# Substitutions in an antibody Fv against a Pseudomonas CSD domain-containing protein

The starting design was a 229-residue antibody Fv, modelled against the strands and an acidic loop of a CSD domain-containing protein from Pseudomonas. All structures and binding effects described here were predicted by computation, and none was measured.

Target, possibly one domain of the protein: MAEQSGKVKSMNTDLHFGWIEFEPESEEEDDQLQFELIANSGIAVGSEVTFTKVLDPNKSGKFKATAVRLCLKS

Starting design: VH: QVQLVQSGAEVKKPGASVKVSCKASGYTYTGYFINWVRQAPGQGLEWMGDINFQSGYAQYDKKFQGRVTMTRDTSISTAYMELSRLRSDDTAVYYCARSDYDLEGYSFFDVWGQGTTVTVSS VL: DIQMTQSPSFLSASVGDRVTITCRASQGIVSRLAWYQQKPEKAPKRLIYAADNLDSGVPSRFSGSGSGTEFTLTISSLQPEDFATYYCQQDRRGQITFGQGTKLEIK

Computed backbone of the complex, before any changes:
Amino acid sequence: MAEQSGKVKSMNTDLHFGWIEFEPESEEEDDQLQFELIANSGIAVGSEVTFTKVLDPNKSGKFKATAVRLCLKS
Amino acid sequence: QVQLVQSGAEVKKPGASVKVSCKASGYTYTGYFINWVRQAPGQGLEWMGDINFQSGYAQYDKKFQGRVTMTRDTSISTAYMELSRLRSDDTAVYYCARSDYDLEGYSFFDVWGQGTTVTVSS
Amino acid sequence: DIQMTQSPSFLSASVGDRVTITCRASQGIVSRLAWYQQKPEKAPKRLIYAADNLDSGVPSRFSGSGSGTEFTLTISSLQPEDFATYYCQQDRRGQITFGQGTKLEIK
């Protein structure tokens, strides 16, 4: 499963989610992915991250990011 | 009421810098960005960059990279845009505008400041 | 960069007319488009967000539609206060681009 990379654009710590901006594979795909904040991850706004893009089971036809991790030089 | 109030008009000479302020009120700034958009006389709208008000992380349009700095002071709920090495074609009205990422991750501008006229002339 | 092209650039119409303004993106932007109204010497005001969502307090005669590369703003029956310049705006790819504007004047 290939990982993709992107940058954390925003985080809402009260509701435990954030947004990643990335380069999608097609023009039909949105370039923003929501991800769930994990405590003590070290991820902040502006962080370069890697992630796995998956279909969102709760939003038909939408993707979200999982397995979000900081890039090596963060 | 949600409000963005900007600093007053500025007259500058070429080569100078200008710093415009944007005081926010009536909302909690978590989840919001302050964007800077300018409009030259008789021209359209031009996005310059944004700042995440909570984190202080700023991003700039390529056209302004190296000349613009966006900052904020959370203690007085104020954002700033500083443009250096001014040229006559930097004469414009400079707006601050709020955007909200909370729901769908959009950068659309729901509240605008009144605008600050910056005139660059010799 | 994604270029946004509005048409027409200039439109003359009468009170009561139905008016359609179009915005075309040089690349697909899904539904990441907003419409703004600007009156002389005033800040822009958002009318529509995410292509077809009407902002609170905006009259129902305004509507938006489209996705991908082609978008429209429609005013179903022009009122005197609707004569203004209209801008579309996209936010895809971390950069924000406005259309060049459509000036709507009284005929």
């Amino acid at each position: 499963m290939a990982e993709q990379s992107g940058k954390v654009k925003s985080m809402n710590t009260d509701l435990h989610f954030g947004w990643i901006e990335f380069e999608p594979e097609s023009e039909e795909e949105d370039d923003q992915l929501q991800f769930e904040l994990i405590a003590n991850s070290g991820i902040a706004v502006g962080s370069e991250v890697t992630f796995t893009k998956v279909l969102d089971p709760n939003k038909s036809g939408k993707f979200k990011a999982t397995a979000v991790r900081l890039c090596l030089k963060s | 009421q949600v409000q963005l109030v900007q600093s007053g008009a500025e007259v500058k000479k070429p080569g100078a810098s200008v710093k415009v302020s944007c005081k926010a009120s009536g909302y909690t700034y978590t989840g919001y960005f302050i964007n800077w958009v300018r409009q030259a006389p008789g021209q359209g709208l031009e996005w310059m960059g944004d700042i995440n008000f909570q984190s202080g992380y700023a991003q700039y349009d390529k056209k302004f990279q190296g000349r613009v700095t966006m900052t904020r002071d959370t203690s007085i709920s104020t954002a700033y845009m500083e443009l250096s090495r001014l040229r006559s074609d930097d004469t414009a009205v400079y707006y601050c505008a709020r955007s909200d990422y909370d729901l769908e991750g959009y950068s659309f501008f729901d509240v605008w400041g009144q605008g600050t006229t910056v005139t660059v002339s010799s | 960069d994604i270029q946004m092209t509005q048409s027409p650039s200039f439109l003359s119409a009468s009170v009561g007319d139905r008016v359609t303004i179009t915005c075309r993106a040089s690349q697909g932007i899904v539904s990441r488009l907003a419409w703004y109204q600007q009156k002389p010497e005033k800040a822009p005001k958002r009318l529509i967000y995410a292509a077809d969502n009407l902002d609170s307090g905006v009259p129902s005669r305004f509507s938006g539609s489209g996705s991908g590369t082609e978008f429209t703003l429609t005013i179903s029956s022009l009122q005197p206060e609707d004569f203004a310049t209209y801008y579309c705006q996209q936010d895809r790819r971390g950069q924000i681009t406005f259309g060049q504007g459509t000036k709507l004047e009284i005929k």

Numbering runs sequentially along each chain. Binder residues are labelled VH or VL, and residues without either label belong to the target.

VH mainly covered the strands. VH Phe33 and VH Tyr101 lay against target Lys9 and Ser10, while CDR-H2 reached Lys7, Lys9, Val45 and Gly46. VL faced the acidic stretch from Glu21 to Asp31, engaging it through arginines and backbone hydrogen bonds. This design was the first lead.

## VH Asn52Leu and VL Arg92Leu

Leucine replaced both VH Asn52, which touched Val45, and VL Arg92, which hydrogen-bonded to the backbone of Ser26, Glu27 and Glu29. The pair was predicted to be neutral and was not kept. VH Leu52 added contact with Ser10, while VL Leu92 touched only Asp31. Gains in packing may have offset the lost hydrogen bonds.

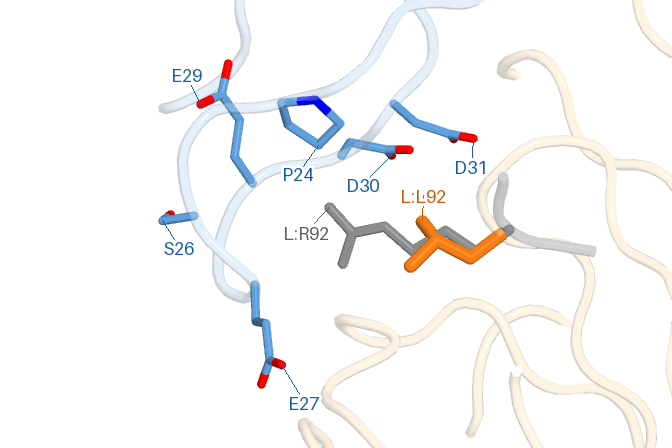
VL Arg92Leu, with the old side chain gray, the new one orange, and target residues including Ser26, Glu27, Glu29 and Asp31 blue. Throughout, dashed lines are the polar contacts of just the one model drawn; only those that persist from model to model count as bonds in the text.

## VH Asp50Lys

VH Asp50, the salt-bridge partner of target Lys9, became lysine. This candidate was predicted to bind more weakly than the current lead. It could not be placed reliably, but repulsion between the two lysines was a plausible cause.

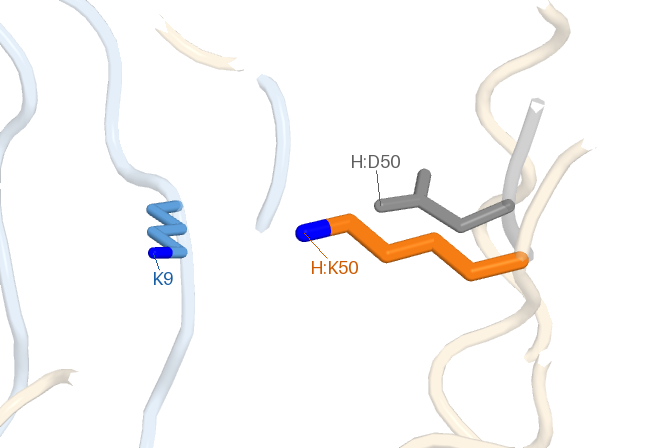
VH Asp50Lys beside target Lys9.

## VH Leu103Trp and VH Gly105Ser

Two CDR-H3 residues were enlarged: VH Leu103, which grazed Trp19, and VH Gly105, which grazed Trp19 and Gln32. The modelled interaction got weaker. No dependable pose emerged, and either substitution might have crowded the surface around Trp19.

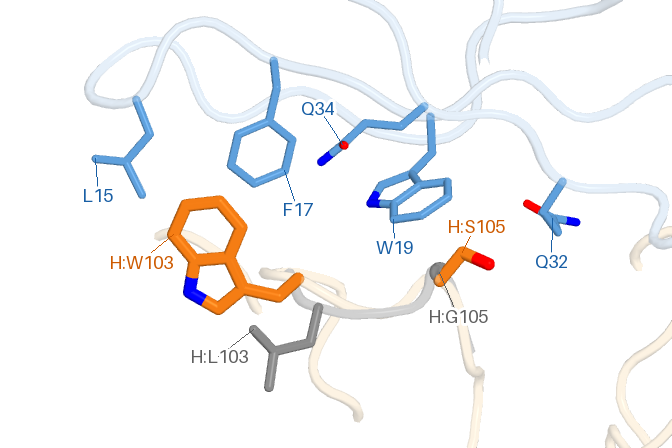
VH Leu103Trp and VH Gly105Ser near target Phe17, Trp19 and Gln32.

## VH Gly105Trp

Here VH Gly105 alone was changed, putting tryptophan at the edge of Trp19 and Gln32. The substitution was expected to reduce affinity. Its contacts were uncertain, though a bulky indole may not have fitted where there had been no side chain.

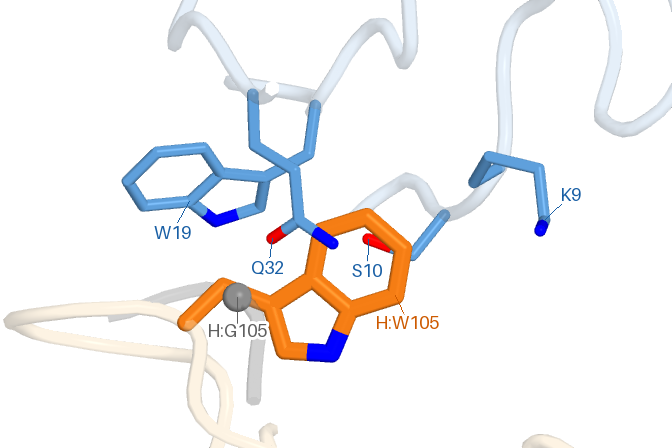
VH Gly105Trp with target Lys9, Ser10, Trp19 and Gln32.

## VH Tyr101Ile and VL Gly28Pro

Isoleucine replaced VH Tyr101, which rested on Lys9, Ser10 and Trp19, and proline replaced VL Gly28, whose backbone bonded to Glu27. Together they were predicted to be deleterious, and the binding geometry was unresolved. The loss of the aromatic ring could have mattered, as could proline's lack of an amide hydrogen.

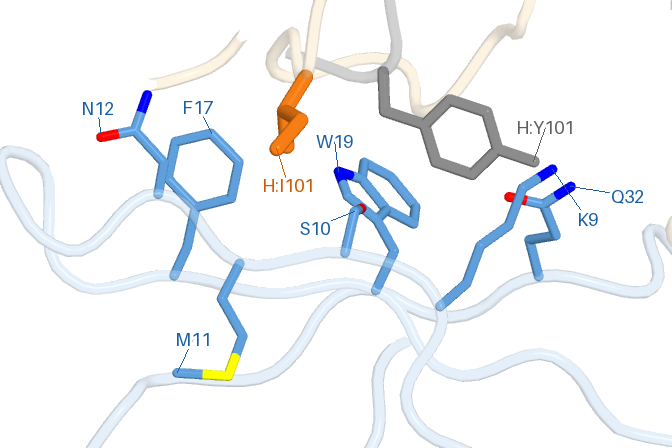
VH Tyr101Ile among target Lys9, Ser10, Trp19 and Gln32.

## VH Asp102His

VH Asp102, hydrogen-bonded to Asn12, was exchanged for histidine. Predicted binding was essentially unchanged, and the current lead stayed. The histidine only brushed Phe17, and the bridge from VH Asp50 to Lys9 also disappeared, suggesting that neither polar contact was essential.

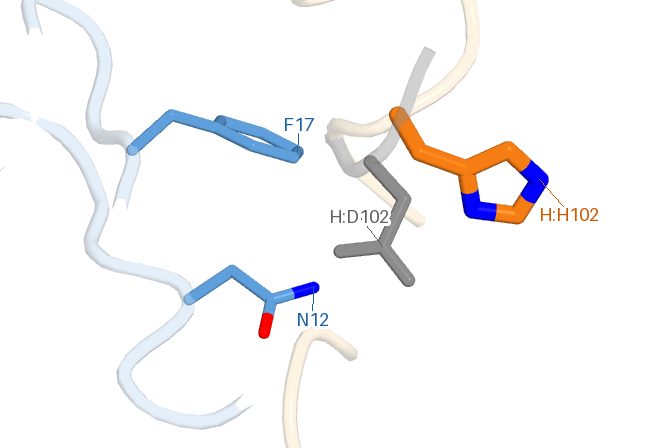
VH Asp102His near target Asn12 and Phe17.

## VH Glu104Ile and VH Gly105Val

This candidate placed isoleucine at VH Glu104, in marginal contact with Trp19 and Lys62, and valine at VH Gly105, beside Trp19 and Gln32. It was predicted to bind far more weakly. Without a trustworthy pose the cause was unclear, but adjacent beta-branched residues may have distorted CDR-H3.

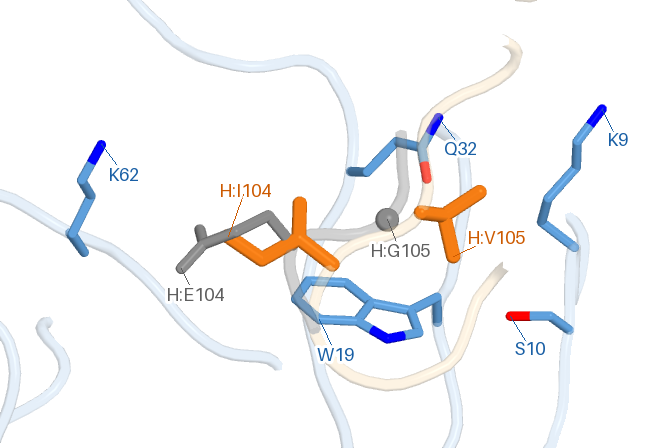
VH Glu104Ile and VH Gly105Val with target Trp19, Gln32 and Lys62.

## VH Gly105Gln and VL Gly28Asn

Two glycines received amide side chains: VH Gly105 near Trp19 and Gln32, and VL Gly28, bonded through its backbone to Glu27. The combination was expected to reduce affinity. The glutamine met Trp19 and the asparagine met Glu27, but that backbone bond vanished, and VL Arg92 lost its bond to Ser26. The added packing apparently did not compensate.

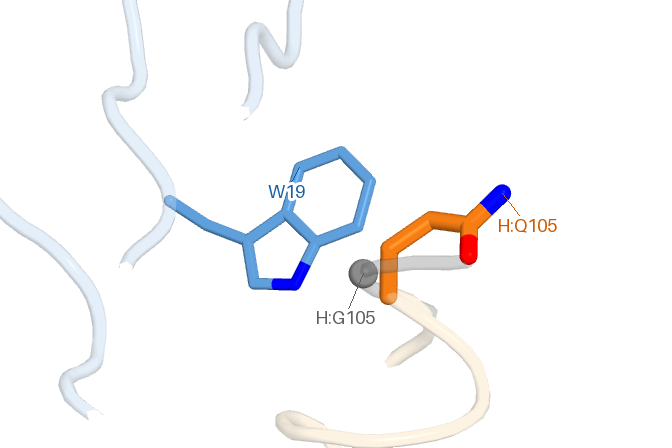
VH Gly105Gln beside target Trp19.

## VL Gly28Val and VL Arg32Lys

In CDR-L1, valine replaced VL Gly28 next to Glu27, and lysine replaced VL Arg32, which formed salt bridges with Asp30 and Asp31. The modelled interaction weakened, and no reliable arrangement was found. Lysine kept the charge but perhaps could not span both carboxylates as arginine had; the valine could equally have been responsible.

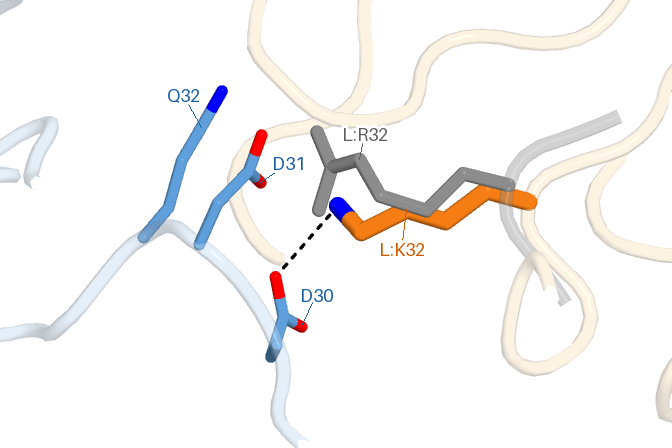
VL Arg32Lys with target Asp30, Asp31 and Gln32.

## VL Val30Lys

VL Val30, which skimmed the target loop from Glu27 to Asp30, became lysine. The change was predicted to be deleterious. The lysine bonded to the Glu28 backbone and formed a salt bridge with Asp30, but VL Arg32 lost its own bridge there, and CDR-L3 lost hydrogen bonds to Ser26 and Glu21. The extra charge seemed to compete with existing contacts.

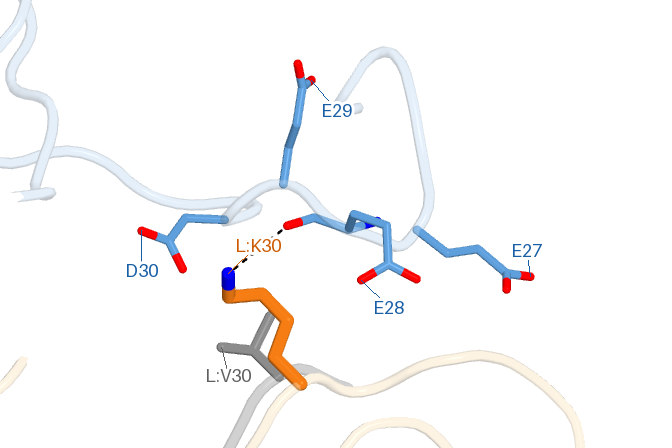
VL Val30Lys along target Glu27, Glu28, Glu29 and Asp30.

## VL Arg93Phe

Phenylalanine replaced VL Arg93, which made a salt bridge with Glu23 and a backbone hydrogen bond to Asp31. The candidate was predicted to bind more tightly and became the current lead. The ring lay against Pro24 and Asp31, the backbone bond survived, and VL Arg92 traded its Ser26 bond for a bridge to Asp31. Nonpolar packing apparently suited this spot better than an ion pair.

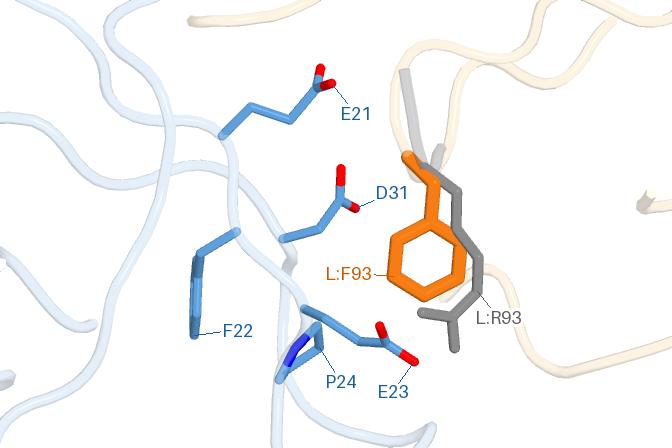
VL Arg93Phe near target Glu23, Pro24 and Asp31.

## VL Arg32Asp

The charge of VL Arg32, the partner of Asp30 and Asp31, was reversed. This was expected to reduce affinity sharply. No pose was dependable, but aspartate would presumably have forfeited both salt bridges and repelled the acidic loop.

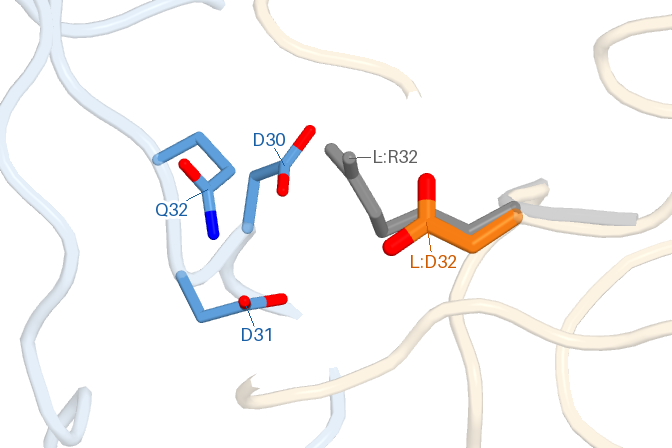
VL Arg32Asp overlaid on the current lead's pose, with target Asp30, Asp31 and Gln32.

## VL Arg92His and VL Gly94Tyr

Histidine replaced VL Arg92, which held Asp31 and the backbone of Glu27 and Glu29, and tyrosine replaced VL Gly94, whose backbone bonded to Glu21. The modelled interaction became much weaker. The histidine bonded to Glu29 and Asp31, and the tyrosine to the backbone of Glu21 and Phe22. Losing the arginine's salt bridge may have contributed, but the contacts did not explain so large a drop.

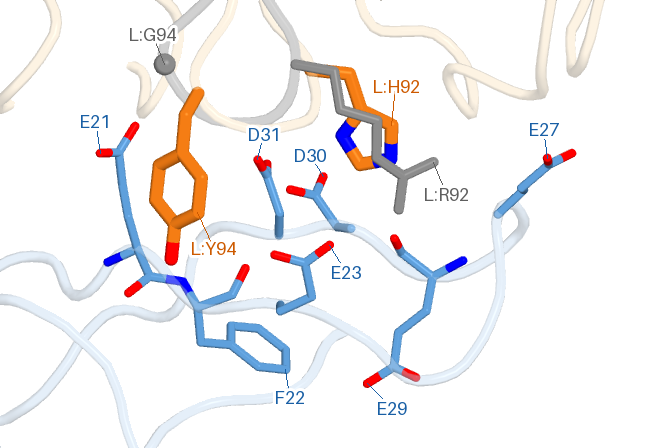
VL Arg92His and VL Gly94Tyr with target Glu21, Phe22, Glu29 and Asp31.

## VL Phe93Leu

VL Phe93, lying against Pro24 and Asp31, was changed to leucine. The substitution was expected to enhance affinity and was carried forward. Leucine contacted Glu23 and Asp31 and kept the backbone bond. VL Arg92 regained its Ser26 bond but lost its Glu27 bond and Asp31 bridge, while VH Glu104 paired with Lys59. The smaller nonpolar side chain may have fitted the loop more comfortably.

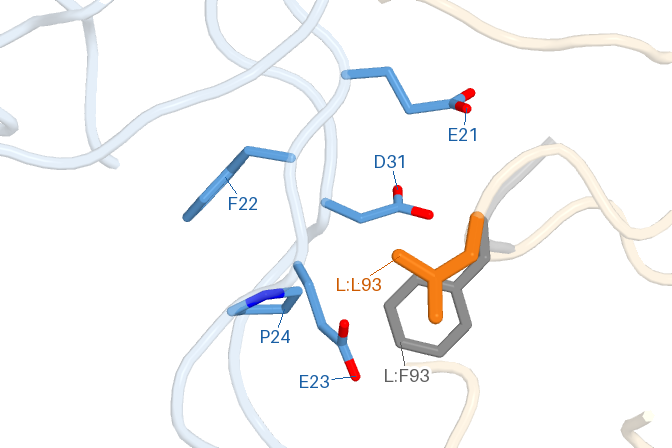
VL Phe93Leu beside target Glu23, Pro24 and Asp31.

## VL Gly28Trp

Tryptophan was introduced at VL Gly28, the backbone partner of Glu27. Weaker binding was predicted. The indole rested on Glu27 and Glu28, but the backbone bond was gone, along with the VL Arg92 bond to Ser26 and the VH Glu104 bridge to Lys59. Glycine probably allowed a close approach that side chains hindered.

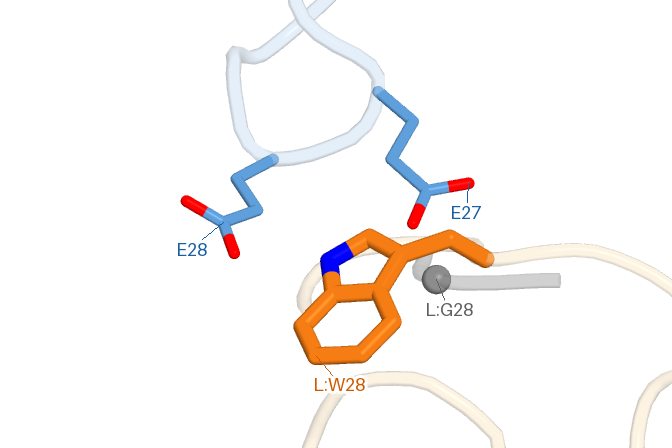
VL Gly28Trp next to target Glu27 and Glu28.

## VH Leu103Arg and VH Glu104Asp

VH Leu103, by then without a persistent target contact, became arginine, and VH Glu104, paired with Lys59, became aspartate. The pair was predicted to be beneficial, making this candidate the current lead. Both new residues only grazed Trp19. However, VH Asp102 exchanged its Asn12 bond for bonds to Ser10 and Trp19, VH Tyr101 lost a backbone bond to Trp19, and VH Asn52 bonded to the Lys9 backbone. The benefit may have come from resettling the loops, and neither substitution could be credited alone.

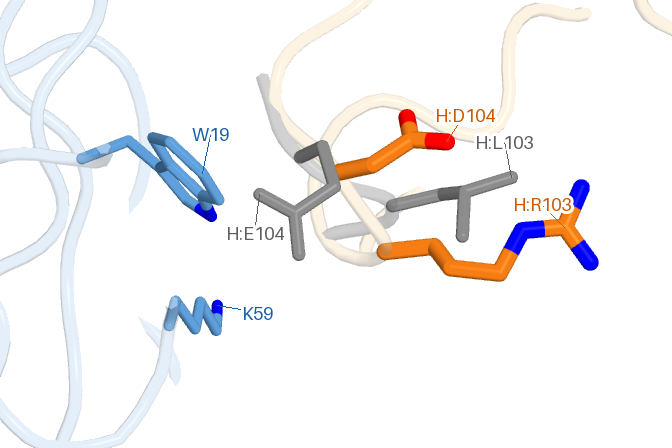
VH Leu103Arg and VH Glu104Asp with target Trp19 and Lys59.

## VH Gly105Ser

Serine was tried on its own at VH Gly105, still in light contact with Trp19 and Gln32. The candidate was predicted to bind more weakly. Serine pressed against both, and earlier contacts returned, including the VH Asp50 bridge to Lys9. The new bonds from VH Asn52 to Lys9 and VH Asp102 to Ser10 were lost, suggesting that even a small side chain shifted CDR-H3.

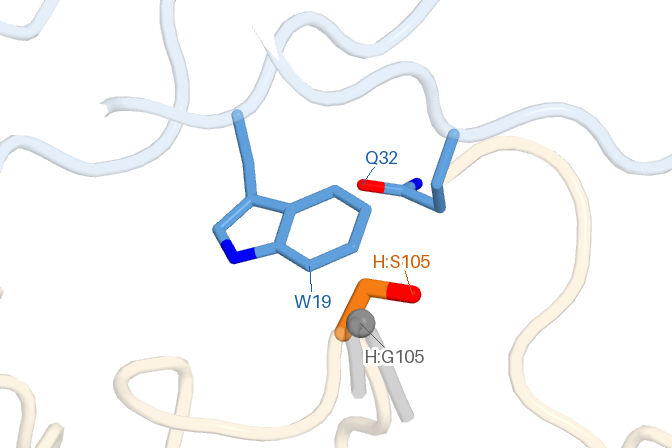
VH Gly105Ser near target Trp19 and Gln32.

## VH Tyr101Thr

Threonine replaced VH Tyr101, which covered Lys9, Ser10, Trp19 and Gln32 and hydrogen-bonded to the last. This was predicted to be strongly deleterious. Threonine reached only Ser10, and VH Asn52 and VH Asp102 lost their bonds to Lys9 and Ser10, respectively. It was probably too short to span the strands.

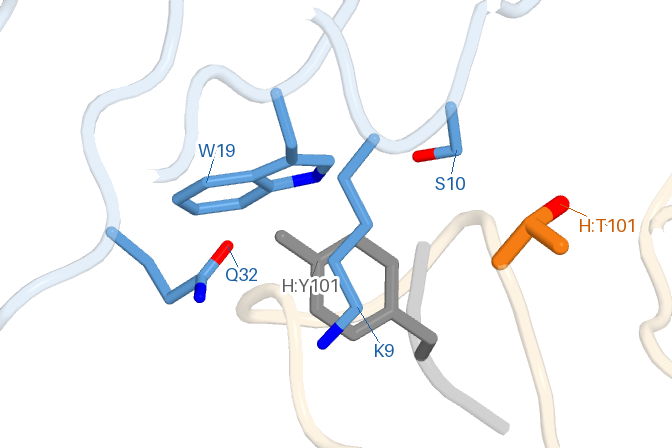
VH Tyr101Thr with target Lys9, Ser10, Trp19 and Gln32.

## VH Leu103Arg, VH Glu104Asp and VL Arg93Leu together

The best design carried these three substitutions and was predicted to bind far more tightly than the start. Its interface was modelled with moderate confidence.

Final design: VH: QVQLVQSGAEVKKPGASVKVSCKASGYTYTGYFINWVRQAPGQGLEWMGDINFQSGYAQYDKKFQGRVTMTRDTSISTAYMELSRLRSDDTAVYYCARSDYDRDGYSFFDVWGQGTTVTVSS VL: DIQMTQSPSFLSASVGDRVTITCRASQGIVSRLAWYQQKPEKAPKRLIYAADNLDSGVPSRFSGSGSGTEFTLTISSLQPEDFATYYCQQDRLGQITFGQGTKLEIK

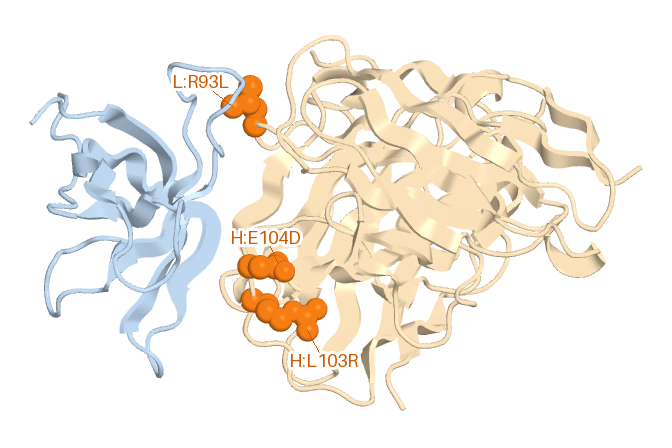
The final complex, with the target pale blue, the binder pale orange and side chains that differ from the start as orange spheres.

On the strands, the predictions favored tyrosine at VH 101, spanning Lys9, Ser10, Trp19 and Gln32. VH Phe33, VH Ser55 and VH Tyr57 supplied further packing but were never varied. VH Asn52 and VH Asp102 added hydrogen bonds, although earlier candidates that replaced them were predicted to be neutral. Arginine and aspartate were favored as a pair at VH 103 and 104.

At the acidic loop, the predictions favored arginine at VL 32, facing Asp30 and Asp31, and a nonpolar residue at VL 93, with leucine ahead of phenylalanine. VL Arg92 held the loop's backbone and VL Gly94 bonded to Glu21, though neither was varied alone.

The predictions argued against reversing the charge at VL 32 or VH 50, shrinking VH Tyr101, or adding lysine at VL 30 merely because the target is acidic. They also favored keeping glycine at VH 105 and VL 28, since every candidate that put a side chain at either position was expected to bind more weakly.